Mutating an antibody Fv against a single-stranded DNA-binding protein

An arginine stood out in one loop of the target, a single-stranded DNA-binding protein. Arginine offers a binder two kinds of contact: a positive charge for acids to pair with, and a long, flat-tipped side chain to pack against. All structures and effects described here were computed, not measured by experiment.

Target sequence: MRTGFYIVGVLKGYKASTFTNRDTGEVKDKHNIGIQLQDPDGYGGYNTTTQEIKVDERCINEGFKRTIQQHKDKLVMILVYPREWAMDGGRKGITYNFDENSMIQPIDENK

Starting Fv: VH: QITLKESGPTLVKPTQTLTLTCTVSGFSLTKDEIHWIRQPPGKALEWLGVIFAKDVKNYNAAFMSRLTITKDNSKNQVVLTMNNMDPVDTATYYCARLPNEDSPSAYWGQGTLVTVSS VL: DIQMTQSPSSLSASVGDRVTITCKASQDIRSTLAWYQQKPGKAPKLLIYDADNRATGVPDRFSGSGYGTDFTFTISSLQPEDIATYFCQQSAPKSWTFGQGTKLEIK

This is the structural model for those sequences.
């Protein structure tokens, strides 16, 4: 198992969409994996959120799509590469990237 | 706080040119795009066009022959110019920042009603 | 140009009802579809983006689904404050087209 940043959650799937670059209007593809996370609410329960993981389009092939379908709605760990970003006006955040070095690994809850 | 506000004449005569100004605050026009959308009374929204951060423009084909969008980044203003107004152009005109890329937020001006009549 | 056909054009329902509105695109737009709520005299408010993601602060009773050409917007349990006109809007490619709207009323 490679060391790094892993996101652990329920795999919700893969989504391809299109976006328009704000600077020029150039149309680009957007490829995301959705992974459902649970955050403690402080009272013994959980809030459920979906985290998007940005997928490098070079990773998109039949093997990748088959892996997504095989593990859909199951608990997985996904090796990701976080990248910080910042914008004028104080907006900042983290993009989680899935690239050729990333992996999706199921978690067997019955072991 | 992000705000957009449309300003300009509320009454124009047929054949005249409409000029509307969208004044923005809370973000930079050098980093974002602004759309113009209109809504005739009781009817659907119609997208008119967009100006991107680097001054690239894209117009709805139905309006492109009489529509111009320009901006002045230093004044935080985007200007809509529409030639040869007709009574069917009577509508509420909005400027907006619509969802785009990884930014899901949308911000609309309050709108300004423009009436085109003799 | 991509045409968005929204149905129904008007809808009457009771508080607590499940409400469903559909939009159909004239060509494949993948998931690049938003849903807006517009109350009389007000600008539209974003509810759903990228087909199925709720915007910040939007109640859980609002949801969206769909991919390609067929999209559905659902209010799971209608509340009195949900009286409004609802629009879909697509943004791919380089085109921003709105559905004609669905006027929602309470019985």
């Amino acid at each position: 198992m490679r060391t790094g940043f892993y996101i652990v959650g329920v795999l919700k799937g893969y989504k391809a969409s299109t976006f328009t670059n704000r600077d020029t209007g150039e149309v680009k593809d957007k490829h995301n994996i959705g992974i459902q996370l649970q955050d403690p609410d402080g009272y013994g329960g959980y809030n459920t959120t979906t985290q998007e993981i940005k997928v490098d389009e070079r990773c998109i092939n039949e093997g990748f799509k088959r892996t997504i379908q095989q593990h859909k709605d199951k608990l997985v760990m996904i090796l990701v590469y976080p990248r910080e970003w910042a914008m004028d006006g104080g907006r900042k955040g983290i993009t989680y990237n899935f690239d050729e070095n990333s992996m999706i690994q199921p978690i067997d809850e019955n072991k | 706080q992000i705000t957009l506000k449309e300003s300009g004449p509320t009454l124009v005569k047929p054949t005249q040119t409409l000029t509307l100004t969208c004044t923005v605050s809370g973000f930079s026009l050098t980093k974002d795009e602004i759309h113009w959308i209109r809504q005739p009374p009781g009817k659907a929204l119609e997208w008119l066009g967009v100006i991107f951060a680097k001054d690239v423009k894209n117009y709805n084909a139905a309006f492109m022959s009489r529509l111009t969008i320009t901006k002045d980044n230093s004044k935080n203003q985007v200007v809509l110019t529409m030639n040869n107004m007709d009574p069917v152009d009577t509508a509420t005109y909005y400027c907006a920042r619509l969802p785009n890329e990884d930014s899901p937020s949308a911000y609309w001006g309050q709108g300004t009603l423009v009436t085109v009549s003799s | 140009d991509i045409q968005m056909t929204q149905s129904p054009s008007s809808l009457s329902a009771s508080v607590g009802d499940r409400v469903t509105i559909t939009c159909k695109a004239s060509q494949d737009i993948r998931s690049t579809l938003a849903w807006y709520q517009q109350k009389p005299g007000k600008a539209p408010k974003l509810l759903i983006y990228d087909a199925d993601n709720r915007a910040t602060g939007v109640p859980d009773r609002f949801s969206g689904s769909g991919y390609g050409t067929d999209f559905t917007f659902t209010i799971s349990s209608l509340q009195p404050e949900d009286i409004a006109t609802y629009f879909c809007q697509q943004s791919a490619p380089k085109s921003w087209t709105f559905g004609q709207g669905t006027k929602l009323e309470i019985k």

Binder residues carry the prefix H: or L: for the heavy or light chain, and target residues have no prefix. Numbering is sequential along each chain and follows no antibody scheme.

The arginine, R22, lay against CDR-H1 and CDR-H2, and CDR-H1 also reached a second target loop at D88. The light chain met strand residues including K15, A16 and V27. Each mutant was built on and compared with the template, meaning the best design up to that point.

The first mutation, L:P93S, replaced a CDR-L3 proline that rested on V27. The predicted change in binding was an increase, and the mutant became the template. The serine only grazed V27, but L:S31 gained hydrogen bonds to the A16 backbone while some other light-chain contacts lapsed. Proline restricts the backbone, so removing it may have let the light chain settle better against the strand.

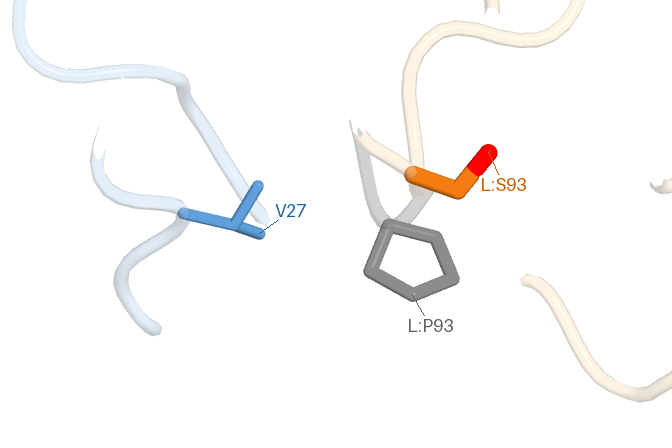
L:P93S beside target V27, with the old side chain gray, the new one orange and target residues blue. These views use one predicted model apiece and draw its polar contacts as dashes; the text follows the consensus of the predictions, so the two can differ.

H:K31D reversed a charge in CDR-H1, where the lysine, initially paired with D88, now only brushed D88 and R22. This variant was expected to bind more tightly than the template and was carried forward. The aspartate packed against M87, G89 and R91 and hydrogen-bonded to the G89 backbone, while H:D32 gained a salt bridge to R91. With R22 and R91 both nearby, this patch probably suited an acid better than a base.

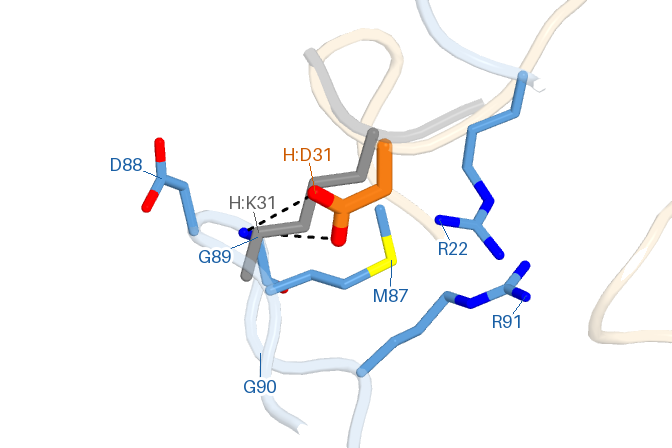
H:K31D among target R22, M87, D88, G89 and R91, with the old binder laid onto the new pose.

H:F52N was combined with L:K94Y. The CDR-H2 phenylalanine had lain across T20, R22, T24 and G25, whereas the CDR-L3 lysine skimmed G25 and V27. When introduced together, the mutations were predicted to impair binding severely, and both were dropped. The complex could not be modelled reliably. Losing the ring against the R22 loop was a plausible cause, but the two effects could not be separated.

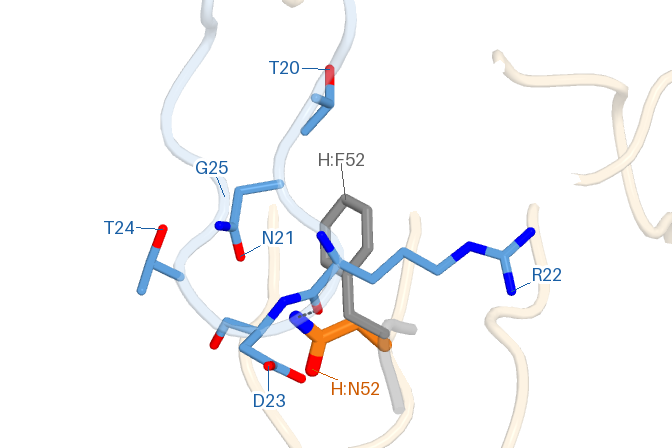
H:F52N and the target segment from T20 to G25.

H:F52Y changed the same ring, alongside L:W96L at a CDR-L3 tryptophan that just reached T20. In the model, this variant bound about as strongly as the template, which was kept. The tyrosine preserved the phenylalanine's contacts and added D23, while the leucine had no stable contact. This suggested that either aromatic ring could cover the loop and that the tryptophan contributed little.

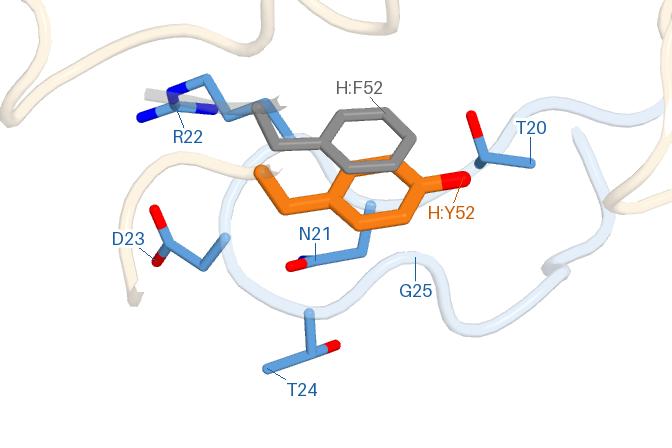
H:F52Y and the target segment from T20 to G25.

H:T30S and H:D31K altered adjacent CDR-H1 residues, a threonine that lightly touched G89 and the aspartate lodged against M87, G89 and R91. The pair was a likely setback for predicted binding and was discarded. The serine held no lasting contact. The lysine paired with D88, but the salt bridges from H:D32 to R91 and from H:E101 to R22 disappeared. That agreed with the earlier preference for aspartate, although the serine may have contributed.

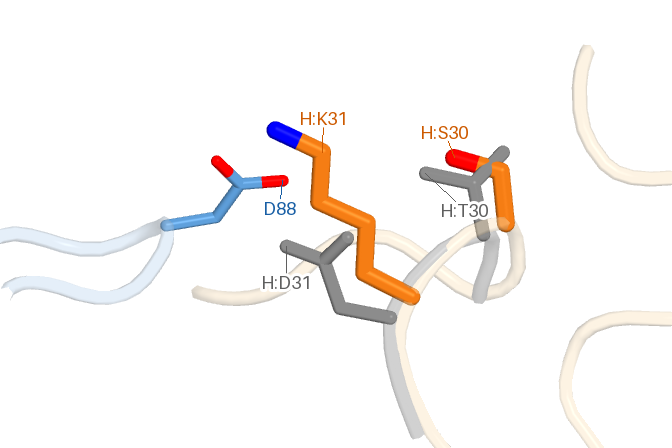
H:D31K and H:T30S near target D88, with the old binder laid onto the new pose.

L:A92S added a hydroxyl to a CDR-L3 alanine at the fringe of T18 and V27. For this variant, computed binding was essentially unchanged, so the template stood. The serine's backbone hydrogen-bonded to T18, and H:E33 packed against R22. A new hydrogen bond often just replaces one to water, which may explain the lack of gain.

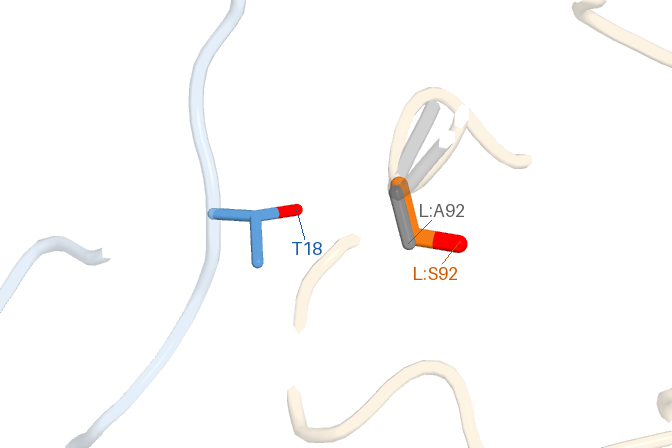
L:A92S beside target T18.

L:N53Y replaced a CDR-L2 asparagine that hydrogen-bonded to K15 and E52. No appreciable change in binding was predicted, and the asparagine stayed. The tyrosine leaned on K15, T50 and E52, while L:S31 lost its hydrogen bonds to A16 and others formed elsewhere. The gains and losses apparently cancelled.

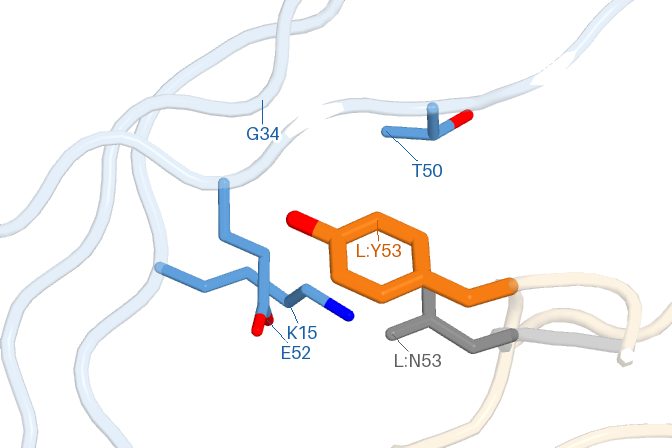
L:N53Y with target K15, G34, T50 and E52.

L:R30T shortened a CDR-L1 arginine that lay along A16 and S17 and formed a salt bridge with D29. The variant was expected to bind about as well as the template and was not adopted. Threonine made only glancing contact with A16, S17 and T18. The salt bridge therefore seemed dispensable, as ion pairs can be when water competes for both charges.

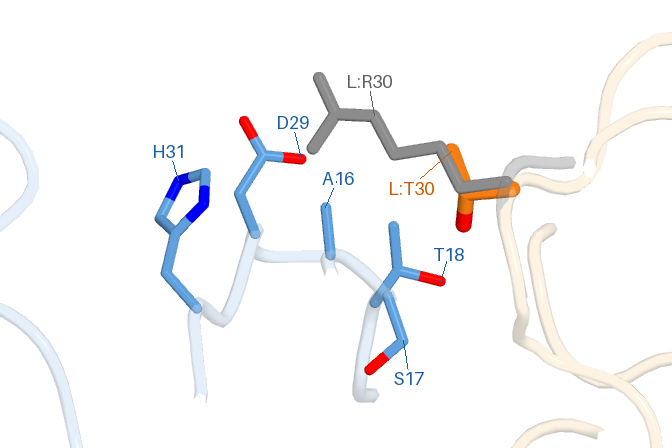
L:R30T with target A16, S17, T18 and D29.

L:S91T added a methyl group to a CDR-L3 serine in marginal contact with T18 and T20. Placed in this binder, it had no clear effect on modelled binding, and the template was retained. The threonine touched the same residues just as lightly, so the methyl group probably found nothing to fill.

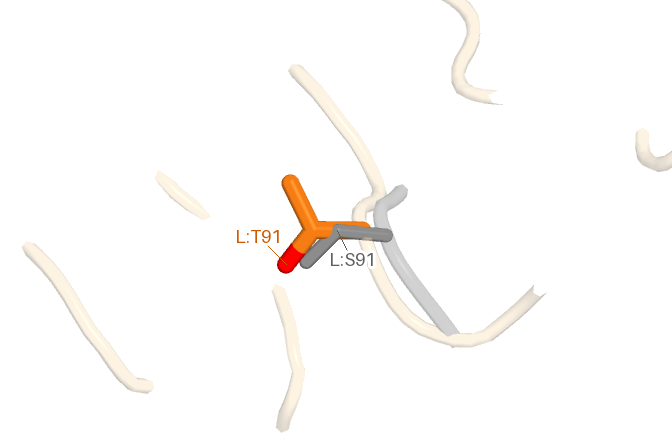
L:S91T, with no target residue close enough to be drawn.

H:D102Y and H:S103D came together in CDR-H3. The aspartate had packed against R22 and W85 and formed a salt bridge with R22, while the serine scarcely reached R91. In the model, the double mutant bound more strongly than the template and replaced it. The tyrosine contacted R22, W85 and M87, whereas the new aspartate remained at the edge of R91. CDR-H2 contacts also shifted: H:K54 paired with D23 and H:N58 bonded to the G25 backbone, while H:A53 released R22 and D23. An aromatic ring suits a surface of arginine, tryptophan and methionine, and the new aspartate preserved the loop's net charge, so either mutation could have helped.

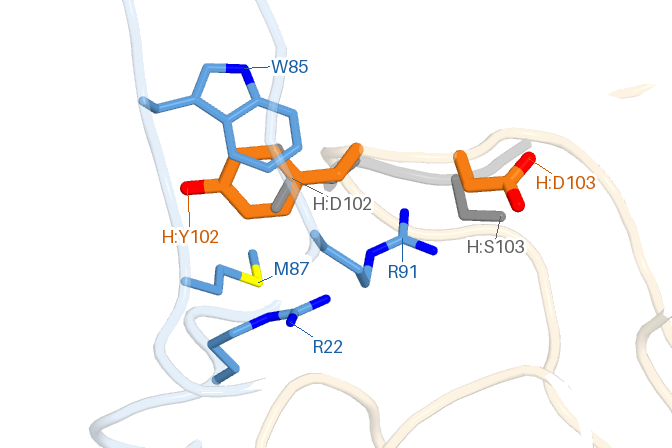
H:D102Y and H:S103D with target R22, W85, M87 and R91.

H:D32Y replaced the CDR-H1 aspartate that formed salt bridges with R22 and R91. The prediction marked it as a likely setback, and it was not kept. The tyrosine packed against R91 and hydrogen-bonded to it, but could form neither salt bridge. Between these arginines, negative charge appeared to be worth more than added surface.

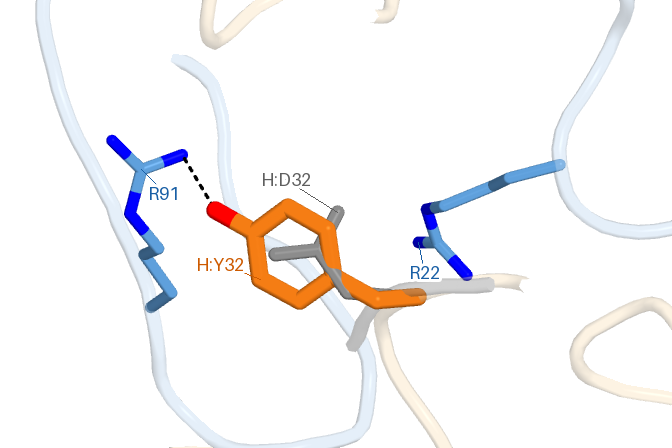
H:D32Y with target R22 and R91.

L:S91G removed the serine side chain at the position skirting T18 and T20. For this mutant, predicted binding stayed about level, and the template was unchanged. Glycine kept only a faint contact with T18, suggesting that the serine hydroxyl did little for the interface.

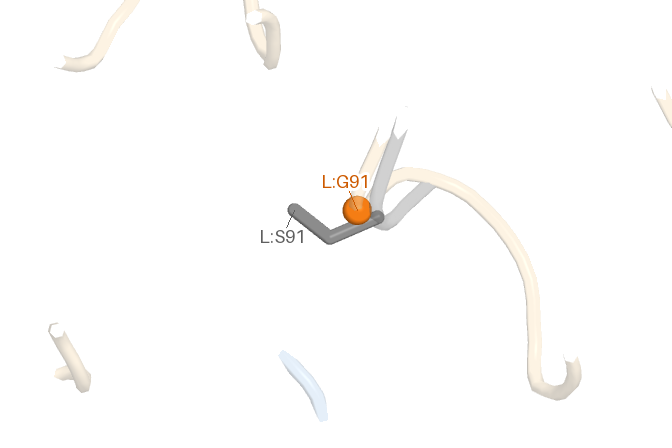
L:S91G, with no target residue near enough to be shown.

H:Y102R was paired with L:S31R. The tyrosine had rested on R22, W85 and M87, and the CDR-L1 serine had touched K15 and S17 while hydrogen-bonding to the A16 backbone. The computed change in binding was a large decrease, and neither mutation was retained. H:R102 still met M87 but brought a positive charge close to R22, and L:R31 contacted only K15. Charge repulsion and lost hydrogen bonds could both have contributed.

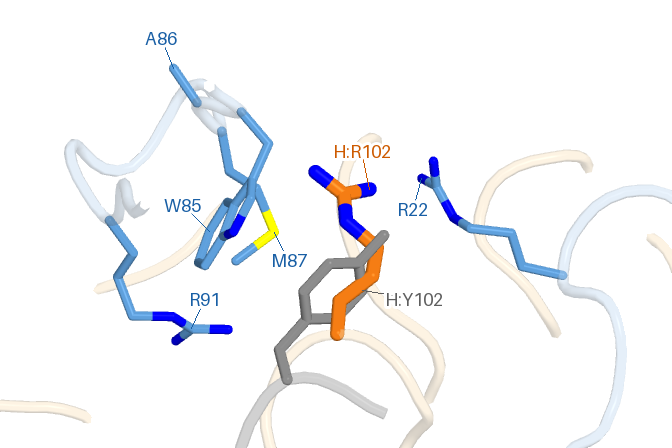
H:Y102R with target R22, W85, M87 and R91.

L:S91N put an amide in place of the serine bordering T18 and T20. The variant was expected to bind about as tightly as the template, which remained in place. Asparagine merely grazed T18. Like threonine and glycine, it pointed to a peripheral position that tolerated several small residues.

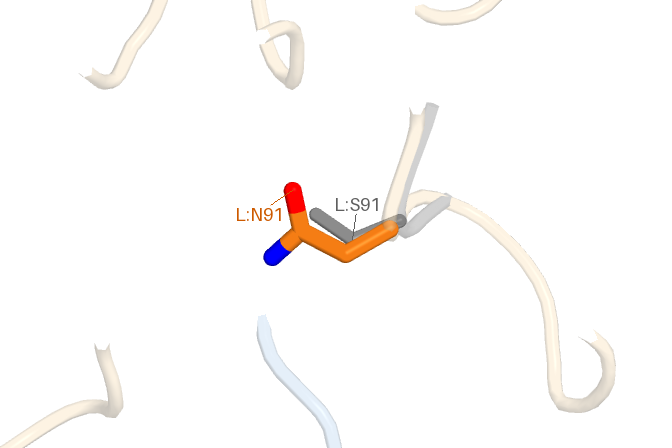
L:S91N, with no target residue within drawing distance.

L:T32N changed a CDR-L1 threonine that hydrogen-bonded to both the backbone and the side chain of T18. When introduced, it was predicted to impair binding, so the threonine stayed. The asparagine kept those bonds and added packing on S17 and T18, but neighboring L:S31 lost its backbone bond to A16 and its packing on K15 and S17. The longer side chain may have gained its contacts at its neighbor's expense.

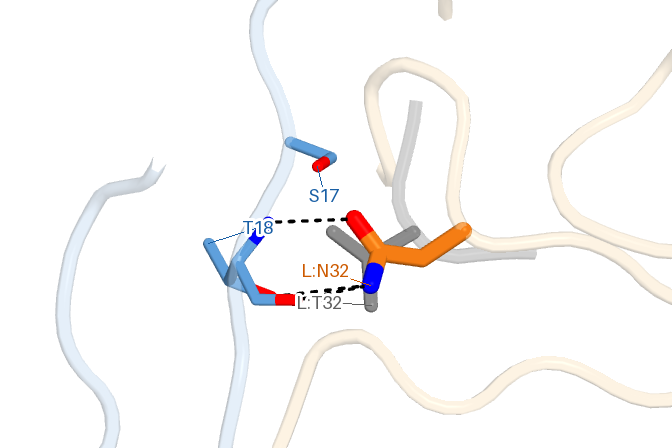
L:T32N with target S17 and T18.

H:Y102A removed the CDR-H3 ring that lay against R22, W85 and M87. In the model, this variant bound far less strongly than the template and was set aside. Alanine hardly reached those residues, H:D31 lost its hydrogen bond to G89, and CDR-H2 contacts rearranged. As a single mutation, it showed that the template depended on this tyrosine, probably for its broad packing surface.

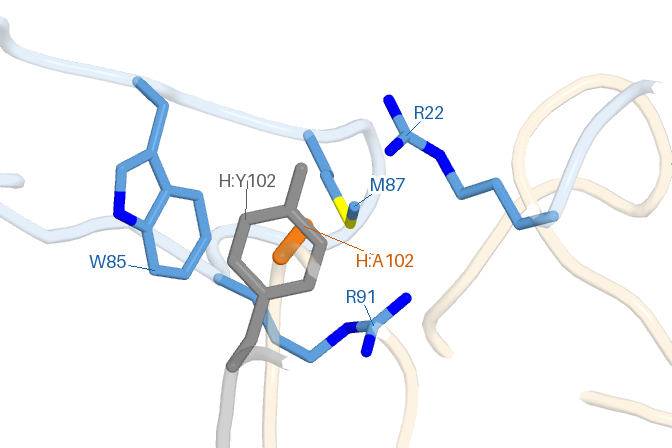
H:Y102A with target R22, W85, M87 and R91.

H:E101V and L:S91Y replaced a CDR-H3 glutamate that packed against F19 and the serine that brushed T18 and T20. The pair was predicted to be a major setback and was rejected. No dependable pose emerged, so contacts could not explain the result. Losing the glutamate, crowding the interface with tyrosine, or both may have been responsible.

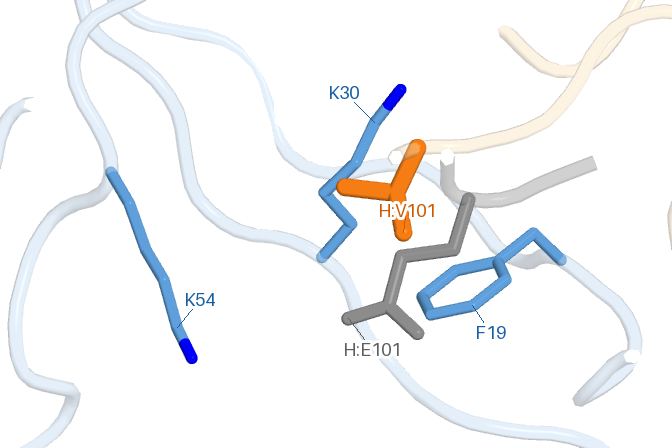
H:E101V with target F19, K30 and K54.

The best design overall carried L:P93S, H:K31D, H:D102Y and H:S103D. It was predicted to bind far better than the starting Fv, with moderate confidence in the modelled interface.

Final Fv: VH: QITLKESGPTLVKPTQTLTLTCTVSGFSLTDDEIHWIRQPPGKALEWLGVIFAKDVKNYNAAFMSRLTITKDNSKNQVVLTMNNMDPVDTATYYCARLPNEYDPSAYWGQGTLVTVSS VL: DIQMTQSPSSLSASVGDRVTITCKASQDIRSTLAWYQQKPGKAPKLLIYDADNRATGVPDRFSGSGYGTDFTFTISSLQPEDIATYFCQQSASKSWTFGQGTKLEIK

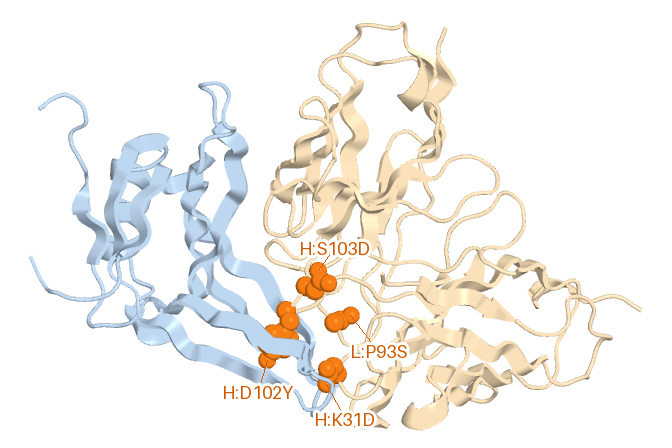
The final complex, with the target pale blue, the binder pale orange and side chains that differ from the start as orange spheres.

The predictions favored surrounding R22 and R91 with acids and aromatic rings, each in its own place. Aspartate suited H:31, beside the backbone from G89 to R91, and H:32, where it paired with both arginines. Tyrosine suited H:102, against R22, W85 and M87, although its companion H:D103 was never tested alone. An aromatic ring appeared useful at H:52, and keeping H:E101 seemed prudent, but both inferences rested on double mutants.

On the light chain, the predictions favored serine over proline at L:93, and the small polar residues L:S31 and L:T32 along the strand from K15 to T18. Single mutations at L:30, L:53, L:91 and L:92 made little difference. The models argued against positive charge at H:31 or H:102, losing the acid at H:32, cutting H:102 down to alanine, and lengthening L:32 to asparagine, even where the new side chain made contacts of its own.